Mutating a nanobody against a HicB family antitoxin

The target was the type II toxin-antitoxin system HicB family antitoxin from Aerococcus sanguinicola: MKKLIYPCLIREEDNVYYAEFPDFESCFTDGETFDEAVANAKDLLEGILVVYAKQGKDFPVASRVHGSEEARMVLLEGNLD

The starting nanobody, numbered sequentially along its chain: QVQLVESGGGSVQPGGSLRLSCVVSGYVSSVGAMGWFRQVPGKGLEWVSGILLRSGGTYYADSVKGRFTISQDNAKNTVYLQMNSLKPEDTAMYYCAATRKNHVTPLLYDYWGKGTQVTVSS

Predicted complex (target, then binder):
Amino acid sequence: MKKLIYPCLIREEDNVYYAEFPDFESCFTDGETFDEAVANAKDLLEGILVVYAKQGKDFPVASRVHGSEEARMVLLEGNLD
Amino acid sequence: QVQLVESGGGSVQPGGSLRLSCVVSGYVSSVGAMGWFRQVPGKGLEWVSGILLRSGGTYYADSVKGRFTISQDNAKNTVYLQMNSLKPEDTAMYYCAATRKNHVTPLLYDYWGKGTQVTVSS
């Protein structure tokens, strides 16, 4: 089983928590709470990784990103198994 | 269980505008996100724009930012793509897509429309 860990940036705007992955183009989700956004982002990450595996694409190397006042960084693990 | 029907395509000169519509029917309450894709003959699908229906969050490919606007009308179960400042390279078949997930992504769509043609030429 291979563990794949990627940073996820989460920002709050108008009581919505928006999540995005810097290492994956055009991959976004949200939640009404921080915890919901994290859960949705984890589900999204695992879905993306399954598609990469099916297509035989190399997984991106995780970026080194930092949180800020505007966006918190959370490391999320995706599991292909 | 969910059907998508696009409309609003047509021919227009460079610099012109078109508004695409995508009407959702069937089990509409199950749809969490929608998007627009386009395809030039002989090429792969290109993601254009997406919307998270619950939050209203909107997202765009770099090639269309500032020119295209995605929006929703929940009362009509319809998502729109307003396309302004059209260029010849925007010529393509445009497809509406929907997913049950609360995700905007180029990869994870459950339902697809049949497409509507947009042609930009002088």
């Amino acid at each position: 089983m291979k563990k794949l860990i990627y940073p996820c940036l989460i920002r709050e705007e108008d009581n919505v928590y928006y999540a995005e992955f810097p290492d994956f183009e055009s991959c976004f989700t949200d939640g009404e709470t921080f915890d919901e956004a994290v859960a949705n982002a984890k589900d999204l990450l695992e879905g993306i990784l399954v598609v990469y595996a099916k297509q035989g694409k190399d997984f991106p190397v995780a970026s080194r990103v930092h949180g800020s006042e505007e966006a918190r960084m959370v490391l999320l693990e995706g599991n292909l198994d | 269980q969910v059907q998508l029907v696009e409309s609003g395509g047509g021919s227009v000169q460079p610099g012109g505008s078109l508004r695409l519509s995508c009407v959702v029917s069937g089990y509409v309450s199950s749809v969490g996100a929608m998007g627009w894709f386009r395809q030039v003959p002989g090429k792969g699908l290109e993601w254009v724009s997406g919307i998270l229906l619950r939050s209203g969050g909107t997202y765009y490919a770099d090639s269309v930012k500032g020119r295209f606007t995605i929006s929703q009308d929940n009362a009509k179960n319809t998502v729109y793509l307003q396309m302004n400042s059209l260029k010849p390279e925007d010529t393509a078949m445009y497809y509406c897509a929907a997913t049950r997930k609360n995700h905007v992504t180029p990869l994870l769509y459950d339902y697809w429309g049949k497409g509507t043609q947009v042609t930009v030429s002088s």

All structures and binding effects here were predicted rather than measured, and may be mistaken.

1. The first step was p.Thr105Asn in CDR3, where threonine only grazed the target's Ser26, Cys27 and Leu44. The modelled interface improved, and this design became the incumbent. Asparagine rested against target Leu44 and Ile48, and the binder's Leu107 also reached Ile48, suggesting a closer fit between loop and helix.

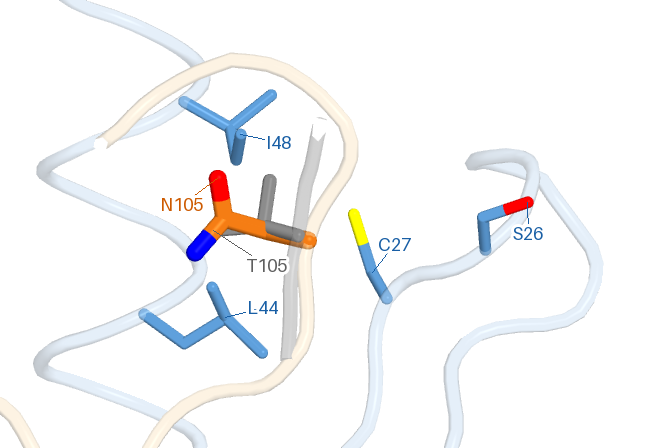
The p.Thr105Asn site with Ser26, Cys27, Leu44 and Ile48, showing the old side chain in gray, the new one in orange and target residues in blue. Only one of the repeated predictions is pictured each time, with dashes for its possible hydrogen bonds; some don't hold up in repeat predictions, and the text doesn't count them.

2. Next came p.Leu52Asn/p.Asn105Asp. Leu52, in CDR2, lay against target Thr29 and Asp30, and Asn105 against Leu44 and Ile48. The pair ranked far lower and was dropped. No reliable binding arrangement emerged. Losing a hydrophobic side chain or placing a charge beside nonpolar residues could each have been responsible.

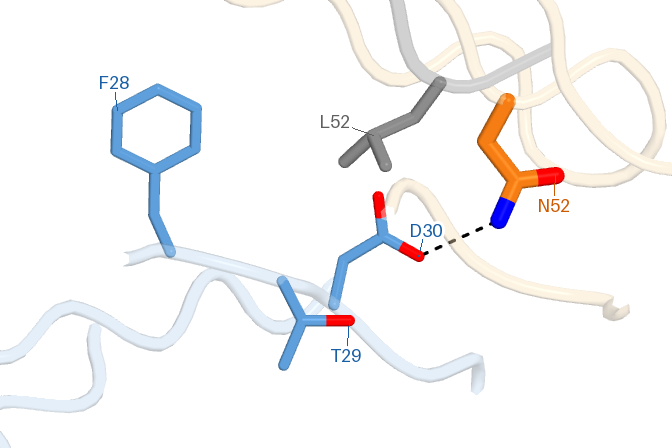
The p.Leu52Asn mutation with target Phe28, Thr29 and Asp30.

3. The mutation p.Ser55Glu replaced a CDR2 serine that hydrogen-bonded to target Asp30. It was computed to be strongly unfavorable, leaving the nanobody without a dependable placement. Glutamate probably traded that hydrogen bond for repulsion from Asp30 and its acidic neighbors.

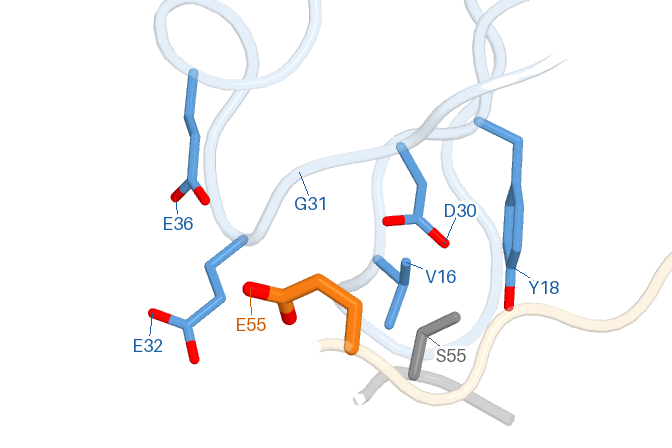
The p.Ser55Glu site with target Val16, Tyr18, Asp30, Glu32 and Glu36.

4. In p.Ser55Glu/p.Tyr59Gln, the same serine changed together with CDR2's Tyr59, which leaned on target Phe28. The design ranked far below the incumbent, again with no trustworthy docking. Since Glu55 had done this alone, the glutamine's effect could not be judged.

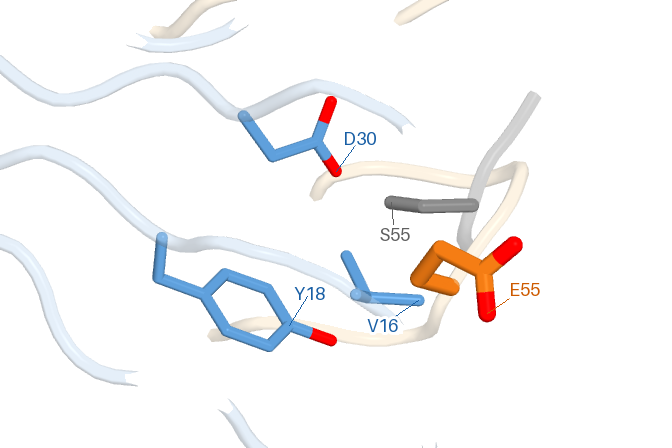
The p.Ser55Glu mutation with target Val16, Tyr18 and Asp30.

5. Made alone, p.Tyr59Phe removed the hydroxyl from the ring touching target Phe28. The modelled interaction got stronger, and the mutation was kept. Phe59 contacted both Phe28 and Tyr18, and the binder's Leu52 also met Tyr18, although Leu107 let go of Ile48. A wholly nonpolar ring seemed to suit this aromatic patch.

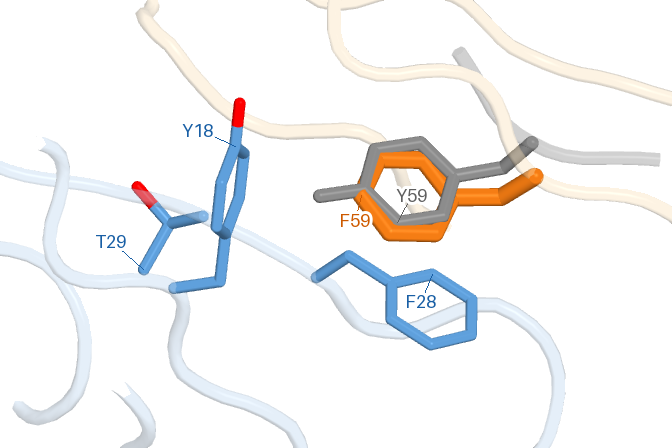
The p.Tyr59Phe site with target Tyr18, Phe28 and Thr29.

6. With p.Leu52Glu, an acid replaced the leucine now lying across target Tyr18, Thr29 and Asp30. This was predicted to diminish binding sharply, and no convincing complex formed. The likely costs were lost hydrophobic packing and a negative charge beside Asp30.

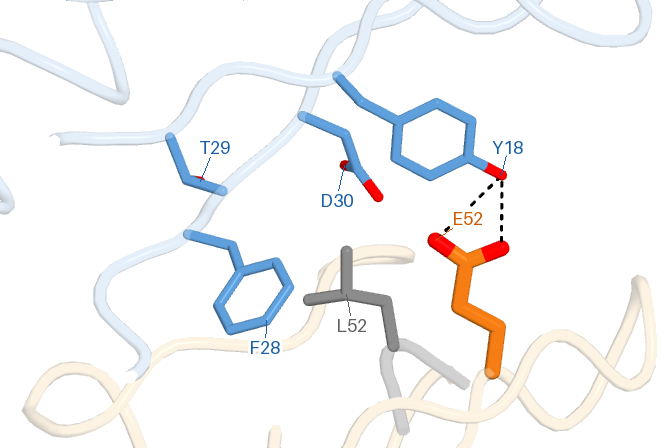
The p.Leu52Glu site with target Tyr18, Phe28, Thr29 and Asp30.

7. Back in CDR3, p.His103Ala trimmed a side chain that touched target Asp43 and Leu44. The ranking was essentially unchanged, so the incumbent stayed. Alanine still reached Leu44. The binder's Lys101 lost its salt bridge to Asp43, while Arg54 gained one to Glu32, among other shifts. Either the histidine ring added little or these changes offset its loss.

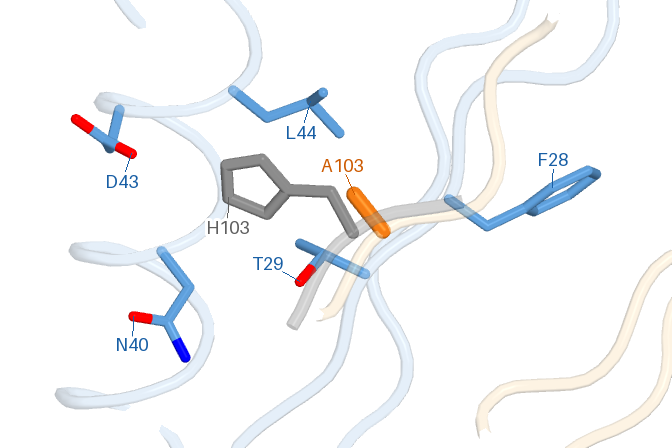
The p.His103Ala site with target Phe28, Thr29, Asn40, Asp43 and Leu44.

8. The charge reversal p.Lys101Glu altered the CDR3 lysine that formed a salt bridge with target Asp43. The modelled interaction got weaker, and lysine was retained. Glu101 found no lasting partner, and the binder's Leu108 slipped off Ile48 and Val51. Since the previous step had tolerated losing this bridge, repulsion from Asp43 may have mattered more than the missing attraction.

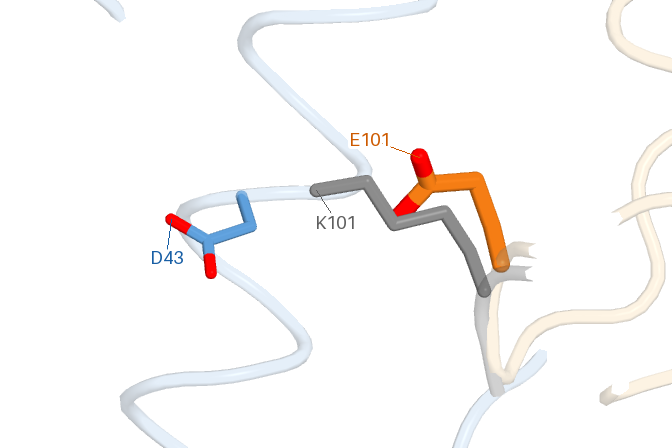
The p.Lys101Glu site with target Asp43.

9. Two CDR2 residues changed in p.Arg54Gly/p.Gly57Ala. Arg54 formed salt bridges with target Asp30 and Glu36, while Gly57 just brushed Tyr18. The combination was computed to be unfavorable and was set aside. Gly54 held no stable contact, and although Ala57 settled against Tyr18, the binder's Leu52 and Phe59 lost it. Both the missing charge and crowding at Tyr18 were plausible causes.

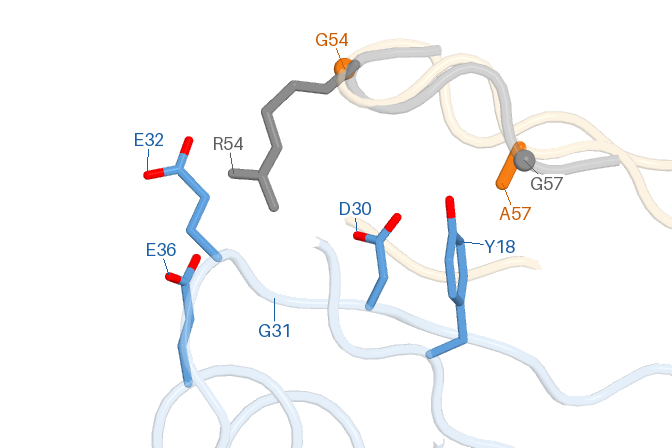
The p.Arg54Gly/p.Gly57Ala sites with target Tyr18, Asp30, Gly31, Glu32 and Glu36.

10. The mutation p.Phe59Asp exchanged the ring contacting target Tyr18 and Phe28 for a short acid. The modelled interface deteriorated, so phenylalanine stayed. Aspartate still touched Phe28 but no longer Tyr18, and was presumably too small and polar to cover the patch.

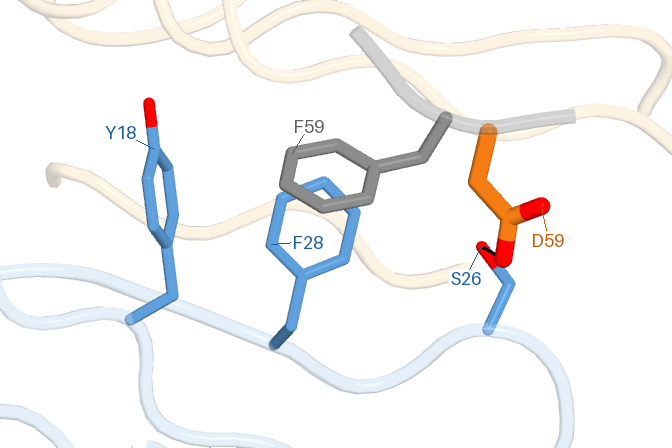
The p.Phe59Asp site with target Tyr18, Ser26 and Phe28.

11. In CDR3, p.Leu108Met changed a residue seated on Gly47, Ile48 and Val51 of the target helix. It was predicted to boost binding and joined the incumbent. Methionine touched the same residues, so the contacts did not explain the gain. Its flexible chain may have fitted more comfortably over the surface that Gly47 left open.

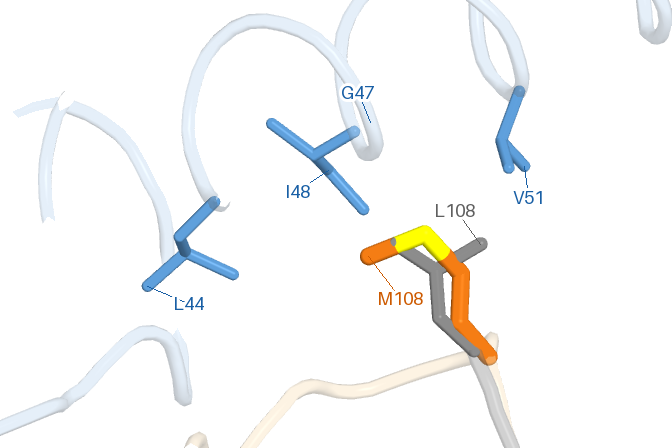
The p.Leu108Met site with target Leu44, Gly47, Ile48 and Val51.

12. The step p.His103Trp/p.Val104Ile enlarged adjacent CDR3 residues. His103 now touched target Leu44, while Val104 lay against Phe28 and shared a backbone hydrogen bond with it. The design ranked higher, and both mutations were carried forward. Trp103 covered Asp43 and Leu44, Ile104 preserved valine's interactions, and the binder's Leu107 regained Ile48. More buried nonpolar surface probably helped, though neither mutation was tested alone.

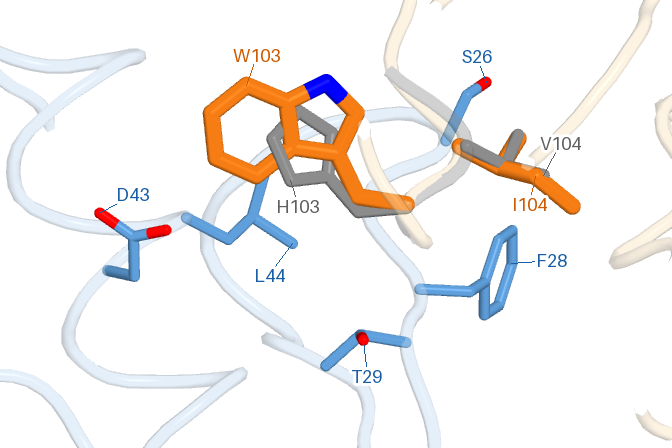
The p.His103Trp/p.Val104Ile sites with target Ser26, Phe28, Thr29, Asp43 and Leu44.

13. Then p.Ile104Arg put a long, charged side chain at the position that packed and hydrogen-bonded with target Phe28. The modelled interaction got much weaker, and isoleucine remained. The nanobody shifted on the target, Arg104 made no persistent contact, and the salt bridges to target Glu36 and Asp43 disappeared. Arginine apparently could not fit a site that helped anchor the whole binder.

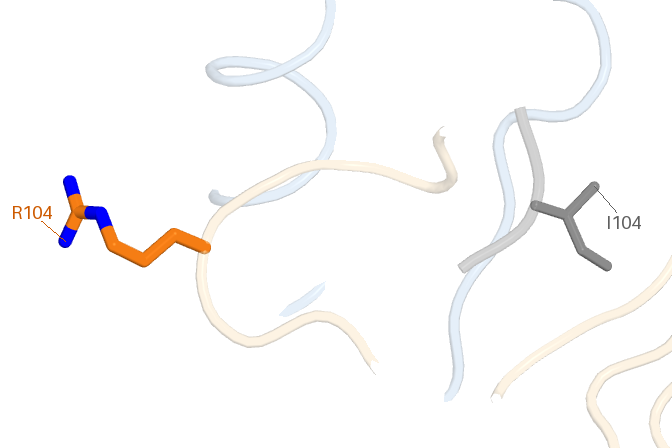
The p.Ile104Arg site, with the previous binder overlaid on the new pose and no target residue near enough to draw.

14. In CDR1, p.Val28Thr changed a binder valine that had no regular contact with the target. It was computed to be about neutral and was not adopted. Threonine also stayed clear of the target, which probably explained the indifference.

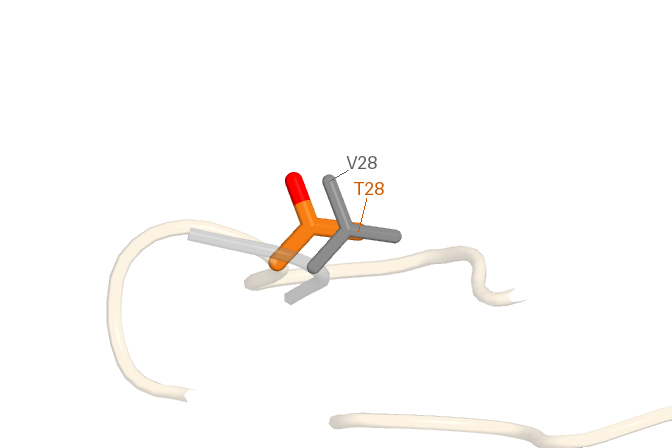
The p.Val28Thr site, with no target residue near enough to draw.

15. The mutation p.Asn105Val revisited the asparagine whose backbone now hydrogen-bonded to that of target Ser26. The modelled interface deteriorated badly, and the incumbent stood. Valine nestled against Cys27, Leu44 and Ile48, but the backbone bond vanished, as did the binder's Lys101 salt bridge and Leu107's contact with Ile48. Valine, like the original threonine, branches next to the backbone, which may have hindered the loop shape that asparagine allowed.

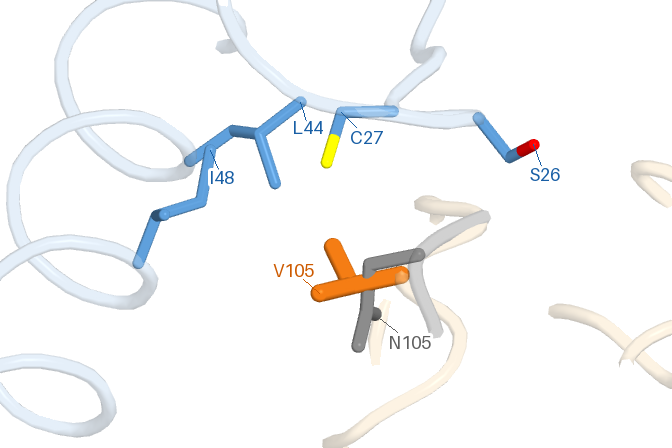
The p.Asn105Val site with target Ser26, Cys27, Leu44 and Ile48.

16. In p.Gly57Arg/p.Pro106Ala, the old glycine skimmed target Tyr18 and the CDR3 proline rested on Ser26. The pair was predicted to diminish binding greatly and was discarded. Arg57 contacted Tyr18 and formed a salt bridge with Glu13, but sat near the positive Arg11, and the binder's Leu52 lost Tyr18. Ala106 scarcely reached Glu25 and Ser26. Crowding, repulsion or a slacker CDR3 could each have contributed.

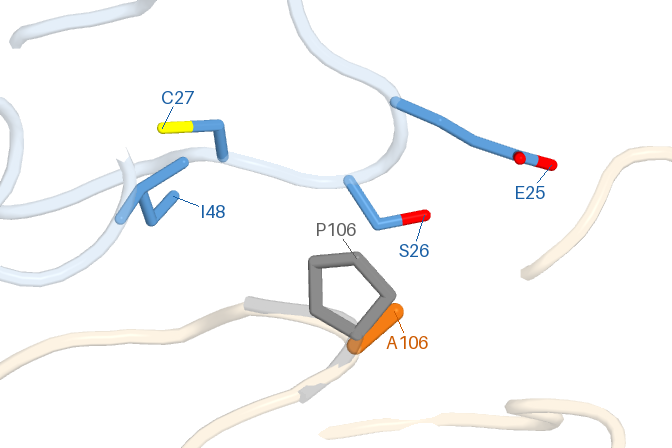
The p.Pro106Ala mutation with target Glu25, Ser26, Cys27 and Ile48.

The best design carried p.Tyr59Phe/p.His103Trp/p.Val104Ile/p.Asn105 substitution p.Thr105Asn/p.Leu108Met, ranked far above the start and had a confidently predicted interface: QVQLVESGGGSVQPGGSLRLSCVVSGYVSSVGAMGWFRQVPGKGLEWVSGILLRSGGTFYADSVKGRFTISQDNAKNTVYLQMNSLKPEDTAMYYCAATRKNWINPLMYDYWGKGTQVTVSS

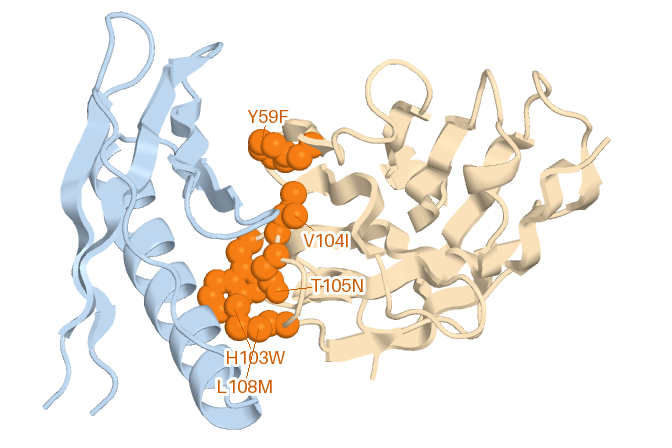
The final complex, with the target in pale blue, the binder in pale orange and side chains that differed from the start as orange spheres.

The predictions favored nonpolar cover for the target's strands. Binder Leu52 and Phe59 shared target Tyr18, while Phe59, Ile104 and framework Trp47 met Phe28. CDR3 was also held by hydrogen bonds, from Asn102 to target Thr29 and Asp30 and from the backbones of residues 104 and 105 to Phe28 and Ser26. Asparagine at 105 was preferred to threonine or valine.

On the target helix, the predictions favored hydrophobic side chains: methionine at binder position 108 over Gly47, Ile48 and Val51, with Leu107 alongside. Tryptophan at 103, over Asp43 and Leu44, was favored together with Ile104, though alanine had matched histidine there. The target's acids were met by positive or hydrogen-bonding groups, with Arg54 at Asp30 and Glu36, Ser55 at Asp30, and Lys101 at Asp43.

The predictions argued against acids at binder positions 52, 55, 59 and 101, and against arginine at 104. Replacing Gly57 or Pro106 also called for caution, although both were changed only in combinations.